Biochemist: The target is an HTH cro/C1-type domain-containing protein from Christensenella, and the site is a patch of helices and adjoining loops. The binder is a nanobody, numbered sequentially along its chain.

The target sequence is: MVMKKFKLLRLKMYDQDITQEDIAQHIANVLNNTCSISHISDLFNGRSSWRMDEAYAVLDLLKVPHSELHKYFPKDGERSCFVQI

The starting nanobody is: DVQLVESGGGSVQAGGSLRLSCAASGKTSSIKMMGWFRQAPGKEREGVAAGPTSSDTTYYADSVKGRFTVSLDNAENTVYLQMNSLKPEDTALYYCAASSLPKRDGFREHIYLYWGQGTQVTVSS

Here is the predicted structure of the unmutated complex.
């Protein structure tokens, strides 16, 4: 059985109807950078590391306090990041 | 950073008109969607008008269609809400909001990152 990285983040996105395409578009628009869907796929699958500015931008979109960064962006997207919300 | 400042609120008799302004400053290039929301006393906040900054398309709540019109001044980074034929039920605190996501359902509050302080509109009988 293969479990996906960043499970709490994915659940939060699902709850708010926010897709990975929305994340890519948001990052590109607020950080004034290109952000392809393949880059986002790499981040969500652990093939690339999240930059701090990318992670904070995602928390802003999801209206999550930056103090909760570690909950949604644990090291290596560990599967044990299930916490009560 | 995006800051939004509303102005133009006030008191008016039913049947009157008001024009609200929303001036945007800061990283305005990140704004892809603008919306107007309002909250009457004791009610939930509701969408009034919204549209992507890249097109002329504006979505209006059924309760204001034909009476309210949005316009944009790109040179001044300002969005206007022209409110005509005002009714007492239009009394509310009006908010300007902006999003980095140009979604077709612009009335979903959760997509809006930036909000103004609100400007009061009061319509008397």
């Amino acid at each position: 059985m293969v479990m996906k990285k960043f499970k709490l983040l994915r659940l939060k996105m699902y709850d708010q109807d926010i897709t990975q395409e929305d994340i890519a578009q948001h990052i590109a628009n607020v950080l004034n950078n290109t952000c392809s869907i393949s880059h986002i796929s790499d981040l969500f699958n652990g093939r690339s590391s999240w930059r701090m500015d990318e992670a904070y931008a995602v928390l802003d979109l999801l209206k999550v306090p930056h103090s909760e960064l570690h909950k949604y962006f644990p090291k290596d997207g560990e599967r044990s990041c299930f916490v009560q919300i | 950073d995006v800051q939004l400042v509303e102005s133009g609120g006030g008191s008016v008799q039913a049947g009157g008109s008001l024009r609200l302004s929303c001036a945007a400053s800061g990283k305005t290039s990140s704004i892809k969607m603008m919306g107007w929301f309002r909250q009457a006393p004791g009610k939930e906040r509701e969408g009034v008008a919204a549209g992507p900054t890249s097109s002329d398309t504006t979505y209006y709540a059924d309760s204001v269609k034909g009476r309210f019109t949005v316009s944009l001044d790109n040179a001044e980074n300002t969005v206007y809400l022209q409110m005509n034929s005002l009714k007492p039920e239009d009394t509310a605190l009006y908010y300007c909001a902006a999003s980095s996501l140009p979604k077709r359902d612009g009335f979903r509050e959760h997509i809006y990152l930036y909000w103004g302080q609100g400007t009061q509109v009061t319509v008397s009988s």

Structural biologist: Every structure and change in binding here is computed, not measured. Initially, the nanobody's CDR1 loop touches target Asn29 and Val30. Its CDR3 loop lies against target Gln25, His26 and Leu61, pairs positive charges with Asp17 and Asp22, and hydrogen-bonds through its backbone to Asn29 and Lys63.

Biochemist: Each round edits the parent, the best design so far. What are Leu101 to Asn and His110 to Tyr likely to do to binding?

Structural biologist: Likely diminish it, so the parent stays. Leu101 nestles among target Asp22, Gln25, His26 and Leu61, while the backbone of His110 bonds to target Lys63. The variant has no reliable placement, but polar Asn may be a poor substitute for that hydrophobic packing.

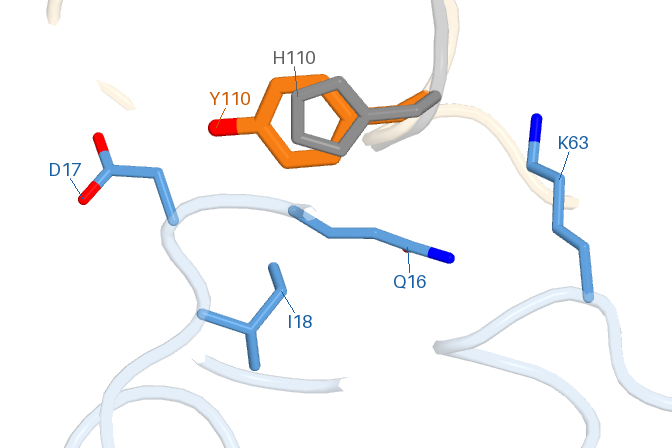
His110 to Tyr on the parent's pose near target Gln16, Asp17 and Lys63, with the old side chain gray, the new orange and the target blue. Each close-up shows one of several predicted models, with close polar atoms joined by dashes; the text goes by what most predictions agree on, which may be fewer bonds.

Biochemist: Would Ser100 to Thr with Lys103 to Arg hurt the binder's grip?

Structural biologist: No, it should improve it, and this becomes the parent. Thr100 keeps serine's hydrogen bonds to target His26 and Asn29 and adds packing against His26, plausibly through its extra methyl group. Lys103 pairs only with target Asp22, whereas arginine's broad charged tip also reaches the side chain and backbone of Asp17. Either edit could be responsible.

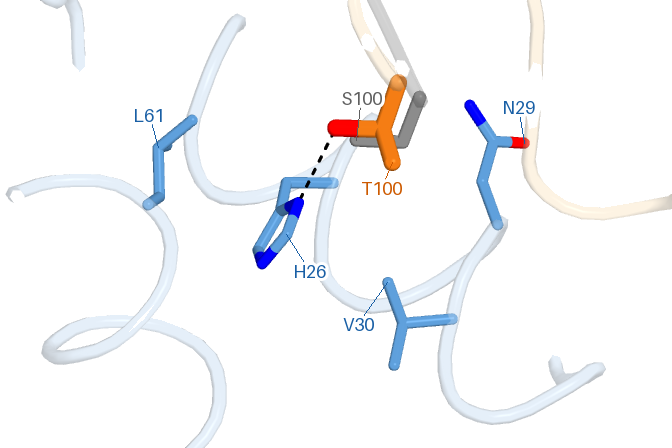
Ser100 to Thr beside target His26, Asn29, Val30 and Leu61.

Biochemist: With Arg103 to Leu, Tyr112 to His and Leu113 to Met, is binding weaker or stronger?

Structural biologist: Much weaker, most likely. No dependable pose emerges, but Leu cannot replace Arg103's salt bridges to target Asp17 and Asp22. The other edits may disturb the stretch resting on target Leu61 and Lys63.

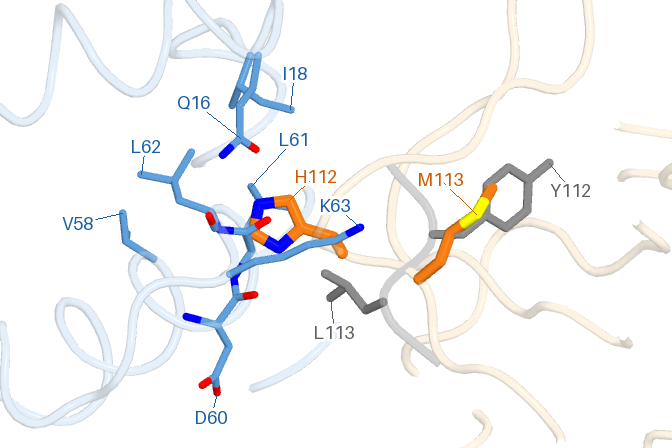
Tyr112 to His and Leu113 to Met on the parent's pose, near target Leu61 and Lys63.

Biochemist: Would a variant with Thr100 to Tyr and His110 to Glu bind less well than the parent?

Structural biologist: Yes, far less well in the prediction, with no convincing pose. Tyr may be too bulky for threonine's place against target His26. Glu also puts a negative charge where His110 contacts target Gln16, next to acidic Asp17.

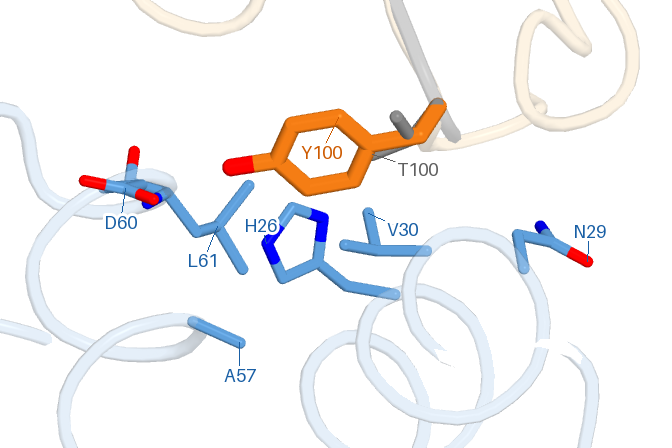
Thr100 to Tyr on the parent's pose, near target His26, Asn29 and Leu61.

Biochemist: What are Lys32 to Arg, Pro102 to Val and Glu109 to Pro likely to do to binding?

Structural biologist: Likely enhance it, and all three carry forward. Arg32 adds a hydrogen bond to target Asn29, which Lys only leans on. Pro102 grazes target Gln25, but Val102 makes a backbone hydrogen bond to it, perhaps because valine has the amide hydrogen that proline lacks. Position 109 gives up only a marginal contact with target Lys63.

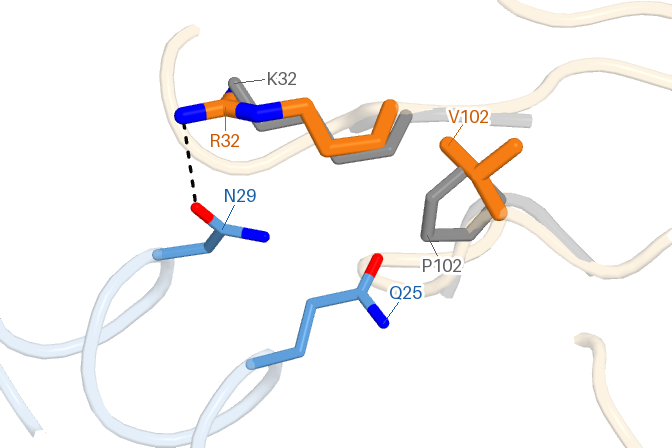
Lys32 to Arg and Pro102 to Val beside target Gln25 and Asn29.

Biochemist: Would Thr100 to Ser, Ile111 to Leu and Leu113 to Asn hurt the grip?

Structural biologist: Yes, they should weaken it greatly. The variant's placement is uncertain, but it removes nonpolar surface where Thr100 meets target His26 and Val30, and where Leu113 meets target Leu61. Ile111 only brushes target Lys63.

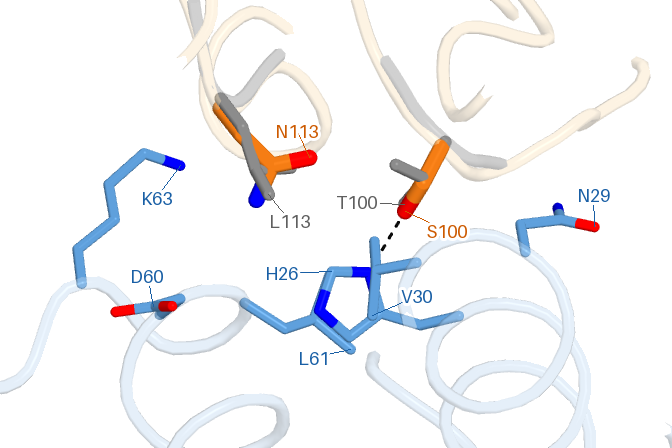
Thr100 to Ser and Leu113 to Asn near target His26, Val30 and Leu61.

Biochemist: Would Thr100 to Ser with Leu101 to Trp make binding weaker or stronger?

Structural biologist: Far weaker, most likely. Ser again lacks threonine's methyl, and Trp may overfill leucine's space between target Gln25, His26 and Leu61. Without a trustworthy pose, that remains an inference.

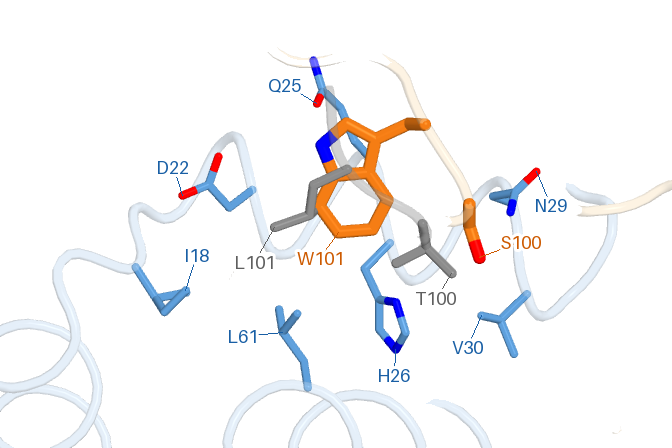
Leu101 to Trp and Thr100 to Ser near target Asp22, Gln25, His26 and Leu61.

Biochemist: Would the nanobody bind less well with Thr100 to Arg and Arg108 to Tyr?

Structural biologist: Yes, predicted binding falls sharply, and no clear pose remains. A long, charged Arg may not fit against target His26, and neutral Tyr cannot keep Arg108's salt bridge to target Asp17.

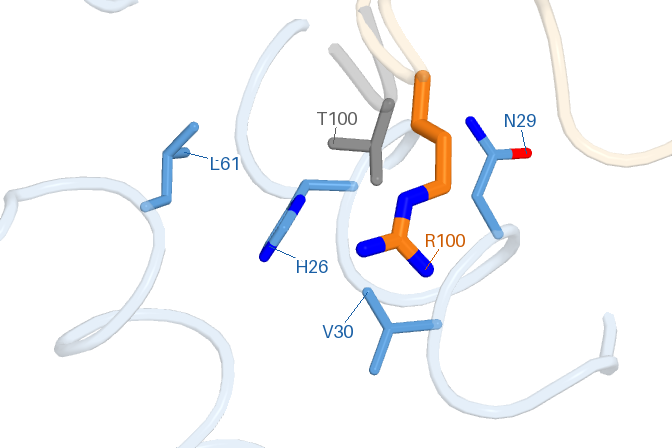
Thr100 to Arg beside target His26, Asn29, Val30 and Leu61.

Biochemist: What are Thr100 to Ala and Val102 to Arg likely to do to binding?

Structural biologist: Likely diminish it severely. Ala has no hydroxyl for the hydrogen bond to target His26. Arg could in principle keep Val102's backbone bond to target Gln25, but the complex is too uncertain to tell.

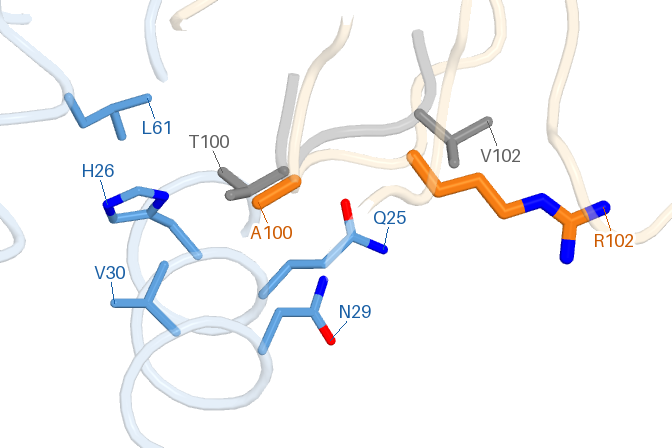
Thr100 to Ala and Val102 to Arg near target Gln25, His26 and Asn29.

Biochemist: Would Arg103 to Leu with His110 to Arg hurt the grip?

Structural biologist: Yes, it's expected to weaken binding. Arg110 preserves histidine's contacts with target Gln16 and Lys63, but Leu103 makes no lasting contact. Losing the salt bridges to target Asp17 and Asp22 is the likelier cause.

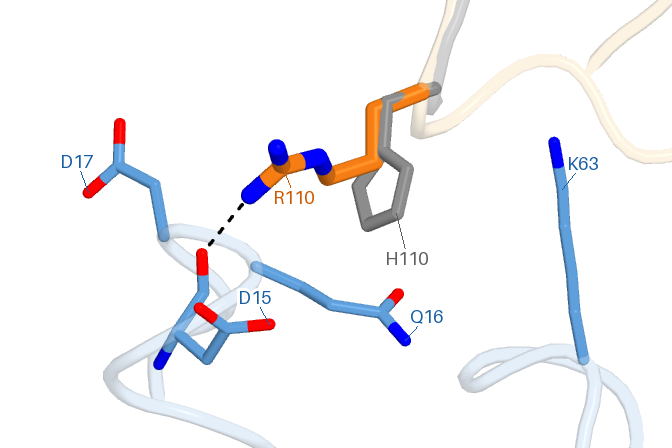
His110 to Arg near target Gln16, Asp17 and Lys63.

Biochemist: With Arg104 to Ser and His110 to Gln, is binding weaker or stronger?

Structural biologist: Stronger, most likely, giving a new parent. Gln110 keeps histidine's contacts and adds a hydrogen bond to target Gln16, a natural partner for another amide. Position 104 has no stable contact either way. Meanwhile, binder Arg108 trades its salt bridge with target Asp17 for a bond to the Gln16 backbone.

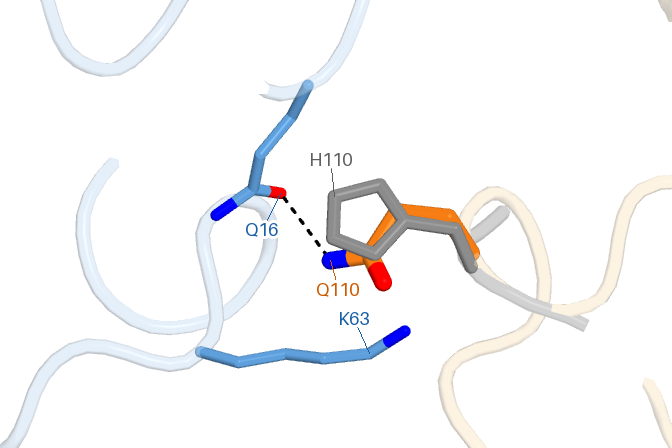
His110 to Gln beside target Gln16 and Lys63.

Biochemist: Would a variant with Met33 to Ala, Pro52 to Ala and Phe107 to Leu bind less well?

Structural biologist: No, it's predicted to bind better, and all three edits stay. None of these positions consistently touches the target before or after, so their contacts don't explain it. They may let CDR3 settle differently, since Arg108 gains a bond to the backbone of target Asp17.

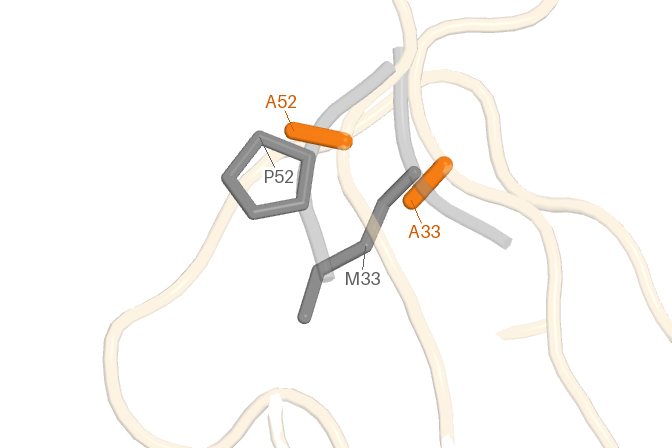
Met33 to Ala and Pro52 to Ala, with no target residue close enough to draw.

Biochemist: What are Ser30 to Trp and Tyr112 to Phe likely to do to binding?

Structural biologist: Likely diminish it. Trp30 still touches target Val30 and adds a backbone bond to Asn29, while Phe112 keeps the backbone bond to target Lys63. Contacts also appear elsewhere, but binder Leu101 loses its packing against target His26, which may outweigh those gains.

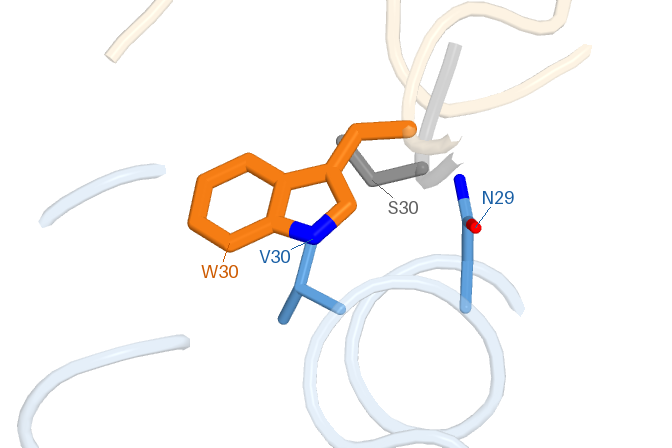
Ser30 to Trp beside target Asn29 and Val30.

Biochemist: Would Arg108 to Ser with Leu113 to Thr hurt the grip?

Structural biologist: Yes, it should loosen it. Ser108 loses arginine's bonds to the backbone of target Gln16 and Asp17, presumably for lack of reach. Position 113 exchanges hydrophobic contact with target Leu61 for contact with Asp60.

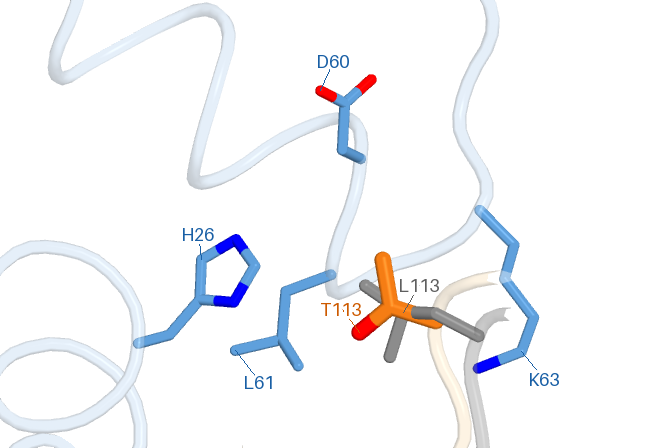
Leu113 to Thr near target Asp60, Leu61 and Lys63.

Biochemist: Would Ser30 to Pro with Arg32 to Thr make binding weaker or stronger?

Structural biologist: Weaker, most likely. Pro30 touches target Asn29 as well as Val30, but the short Thr32 only skims target Gln25 and Asn29. Losing arginine's hydrogen bond and packing at Asn29 probably matters more.

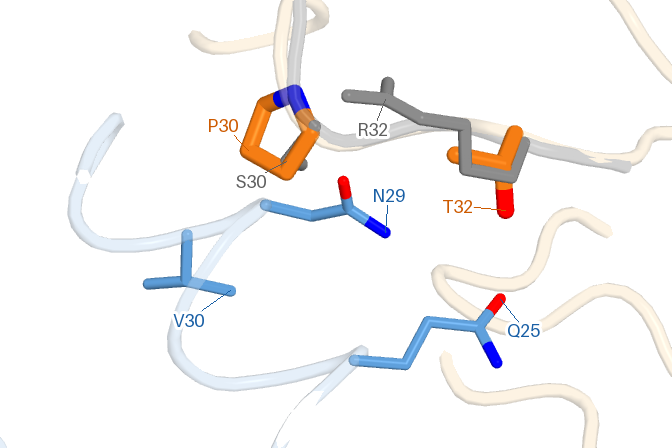
Ser30 to Pro and Arg32 to Thr near target Gln25, Asn29 and Val30.

Biochemist: Would the nanobody bind less well with Thr100 to Ser and Gln110 to Tyr?

Structural biologist: Yes, far less well, as modelled. Ser100 keeps the hydrogen bonds but stops packing against target His26. Tyr110 retains the backbone bond to target Lys63 and rests on Gln16. The missing methyl is again a suspect, though such modest contact changes don't fully explain the drop.

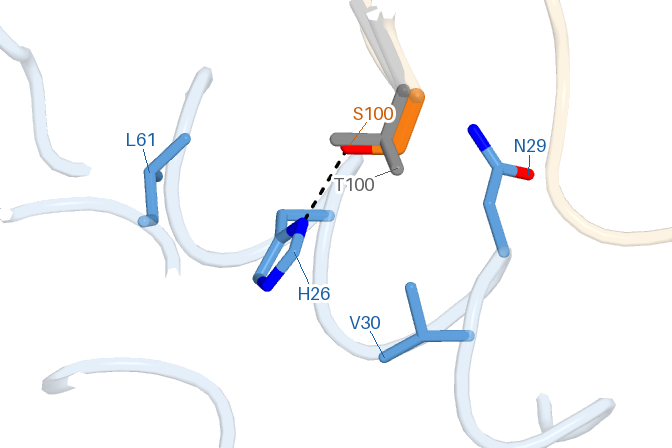
Thr100 to Ser beside target His26, Asn29, Val30 and Leu61.

Biochemist: What are Arg32 to His and Asp105 to Tyr likely to do to binding?

Structural biologist: Likely diminish it greatly. Replacing Asp105 removes a negative charge near target Asp17, which looks helpful, yet no credible pose results. His may fall short of Arg32's bond to target Asn29, or bulky Tyr may disrupt the loop.

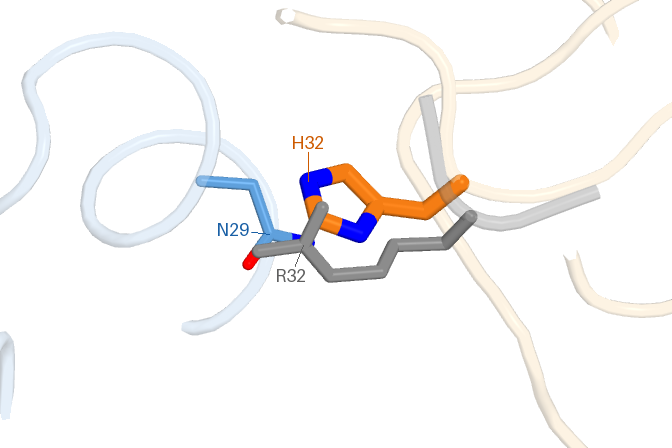
Arg32 to His beside target Asn29.

Biochemist: Would Arg32 to Ser with Tyr112 to Asp hurt the grip?

Structural biologist: Yes, predicted binding is much weaker, with the pose unresolved. Ser is probably too short to reach target Asn29. Tyr112 bonds to target Lys63 through its backbone, but its ring may help hold that backbone in place.

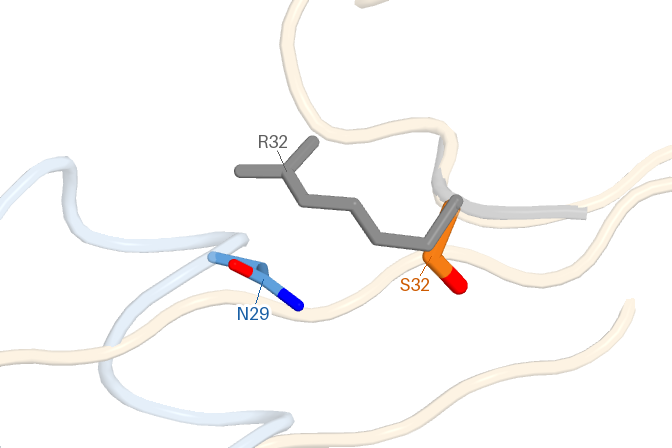
Arg32 to Ser on the parent's pose, beside target Asn29.

Biochemist: With Ala52 to Ser and Val102 to Pro, is binding weaker or stronger?

Structural biologist: Much weaker, most likely. Position 52 still makes no regular contact. Pro102 touches target Gln25 but loses the backbone hydrogen bond, consistent with its missing amide hydrogen. Binder Leu101 also slips off target Gln25, and binder Arg108 loses its bond to target Asp17, suggesting a shifted loop.

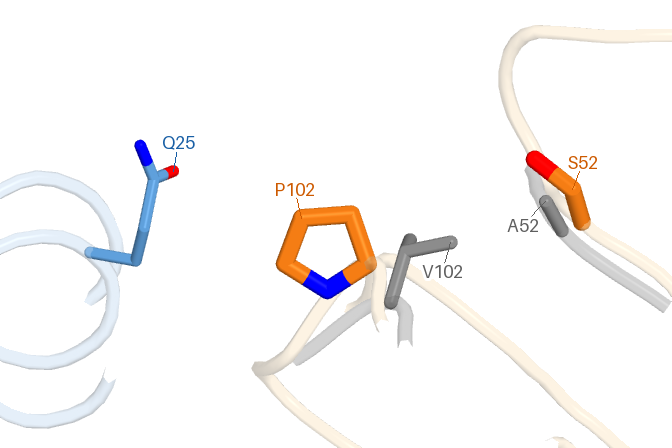
Val102 to Pro and Ala52 to Ser, with target Gln25.

Biochemist: Which design comes out best overall?

Structural biologist: The one carrying Arg32, Ala33, Ala52, Thr100, Val102, Arg103, Ser104, Leu107, Pro109 and Gln110. It's predicted to bind far better than the start, with moderate confidence in its interface.

Its sequence is: DVQLVESGGGSVQAGGSLRLSCAASGKTSSIRAMGWFRQAPGKEREGVAAGATSSDTTYYADSVKGRFTVSLDNAENTVYLQMNSLKPEDTALYYCAASTLVRSDGLRPQIYLYWGQGTQVTVSS

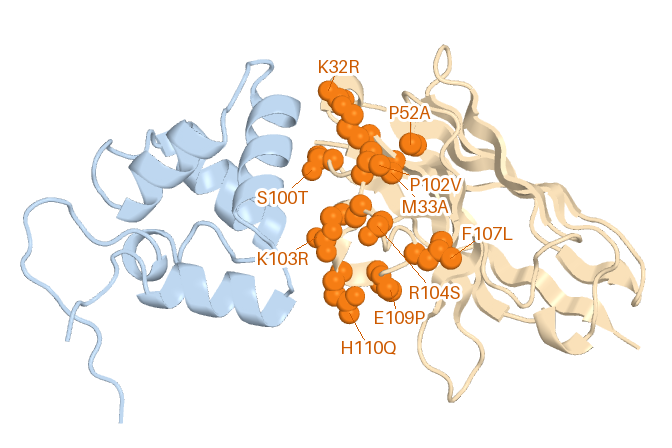
The final complex, with the target pale blue, the binder pale orange and side chains that differ from the start as orange spheres.

Biochemist: So what does this target want from a binder?

Structural biologist: The predictions favor a compact CDR3 core: Thr100 to both hydrogen-bond and pack with target His26, a medium hydrophobic Leu101 beside it, and Val102 offering its backbone to target Gln25. Around that, they favor long arginines, with binder 103 spanning target Asp17 and Asp22, binder 108 reaching the Gln16 and Asp17 backbone, and binder 32 engaging Asn29. Hydrophobic Leu113 covers target Leu61, while the backbones of Gln110 and Tyr112 hold target Lys63.

They disfavor shrinking or enlarging Thr100, polar or oversized residues at 101, proline at 102, polar residues at 113, and replacing those arginines. Because the edits always come in combination, each single-position preference is an inference.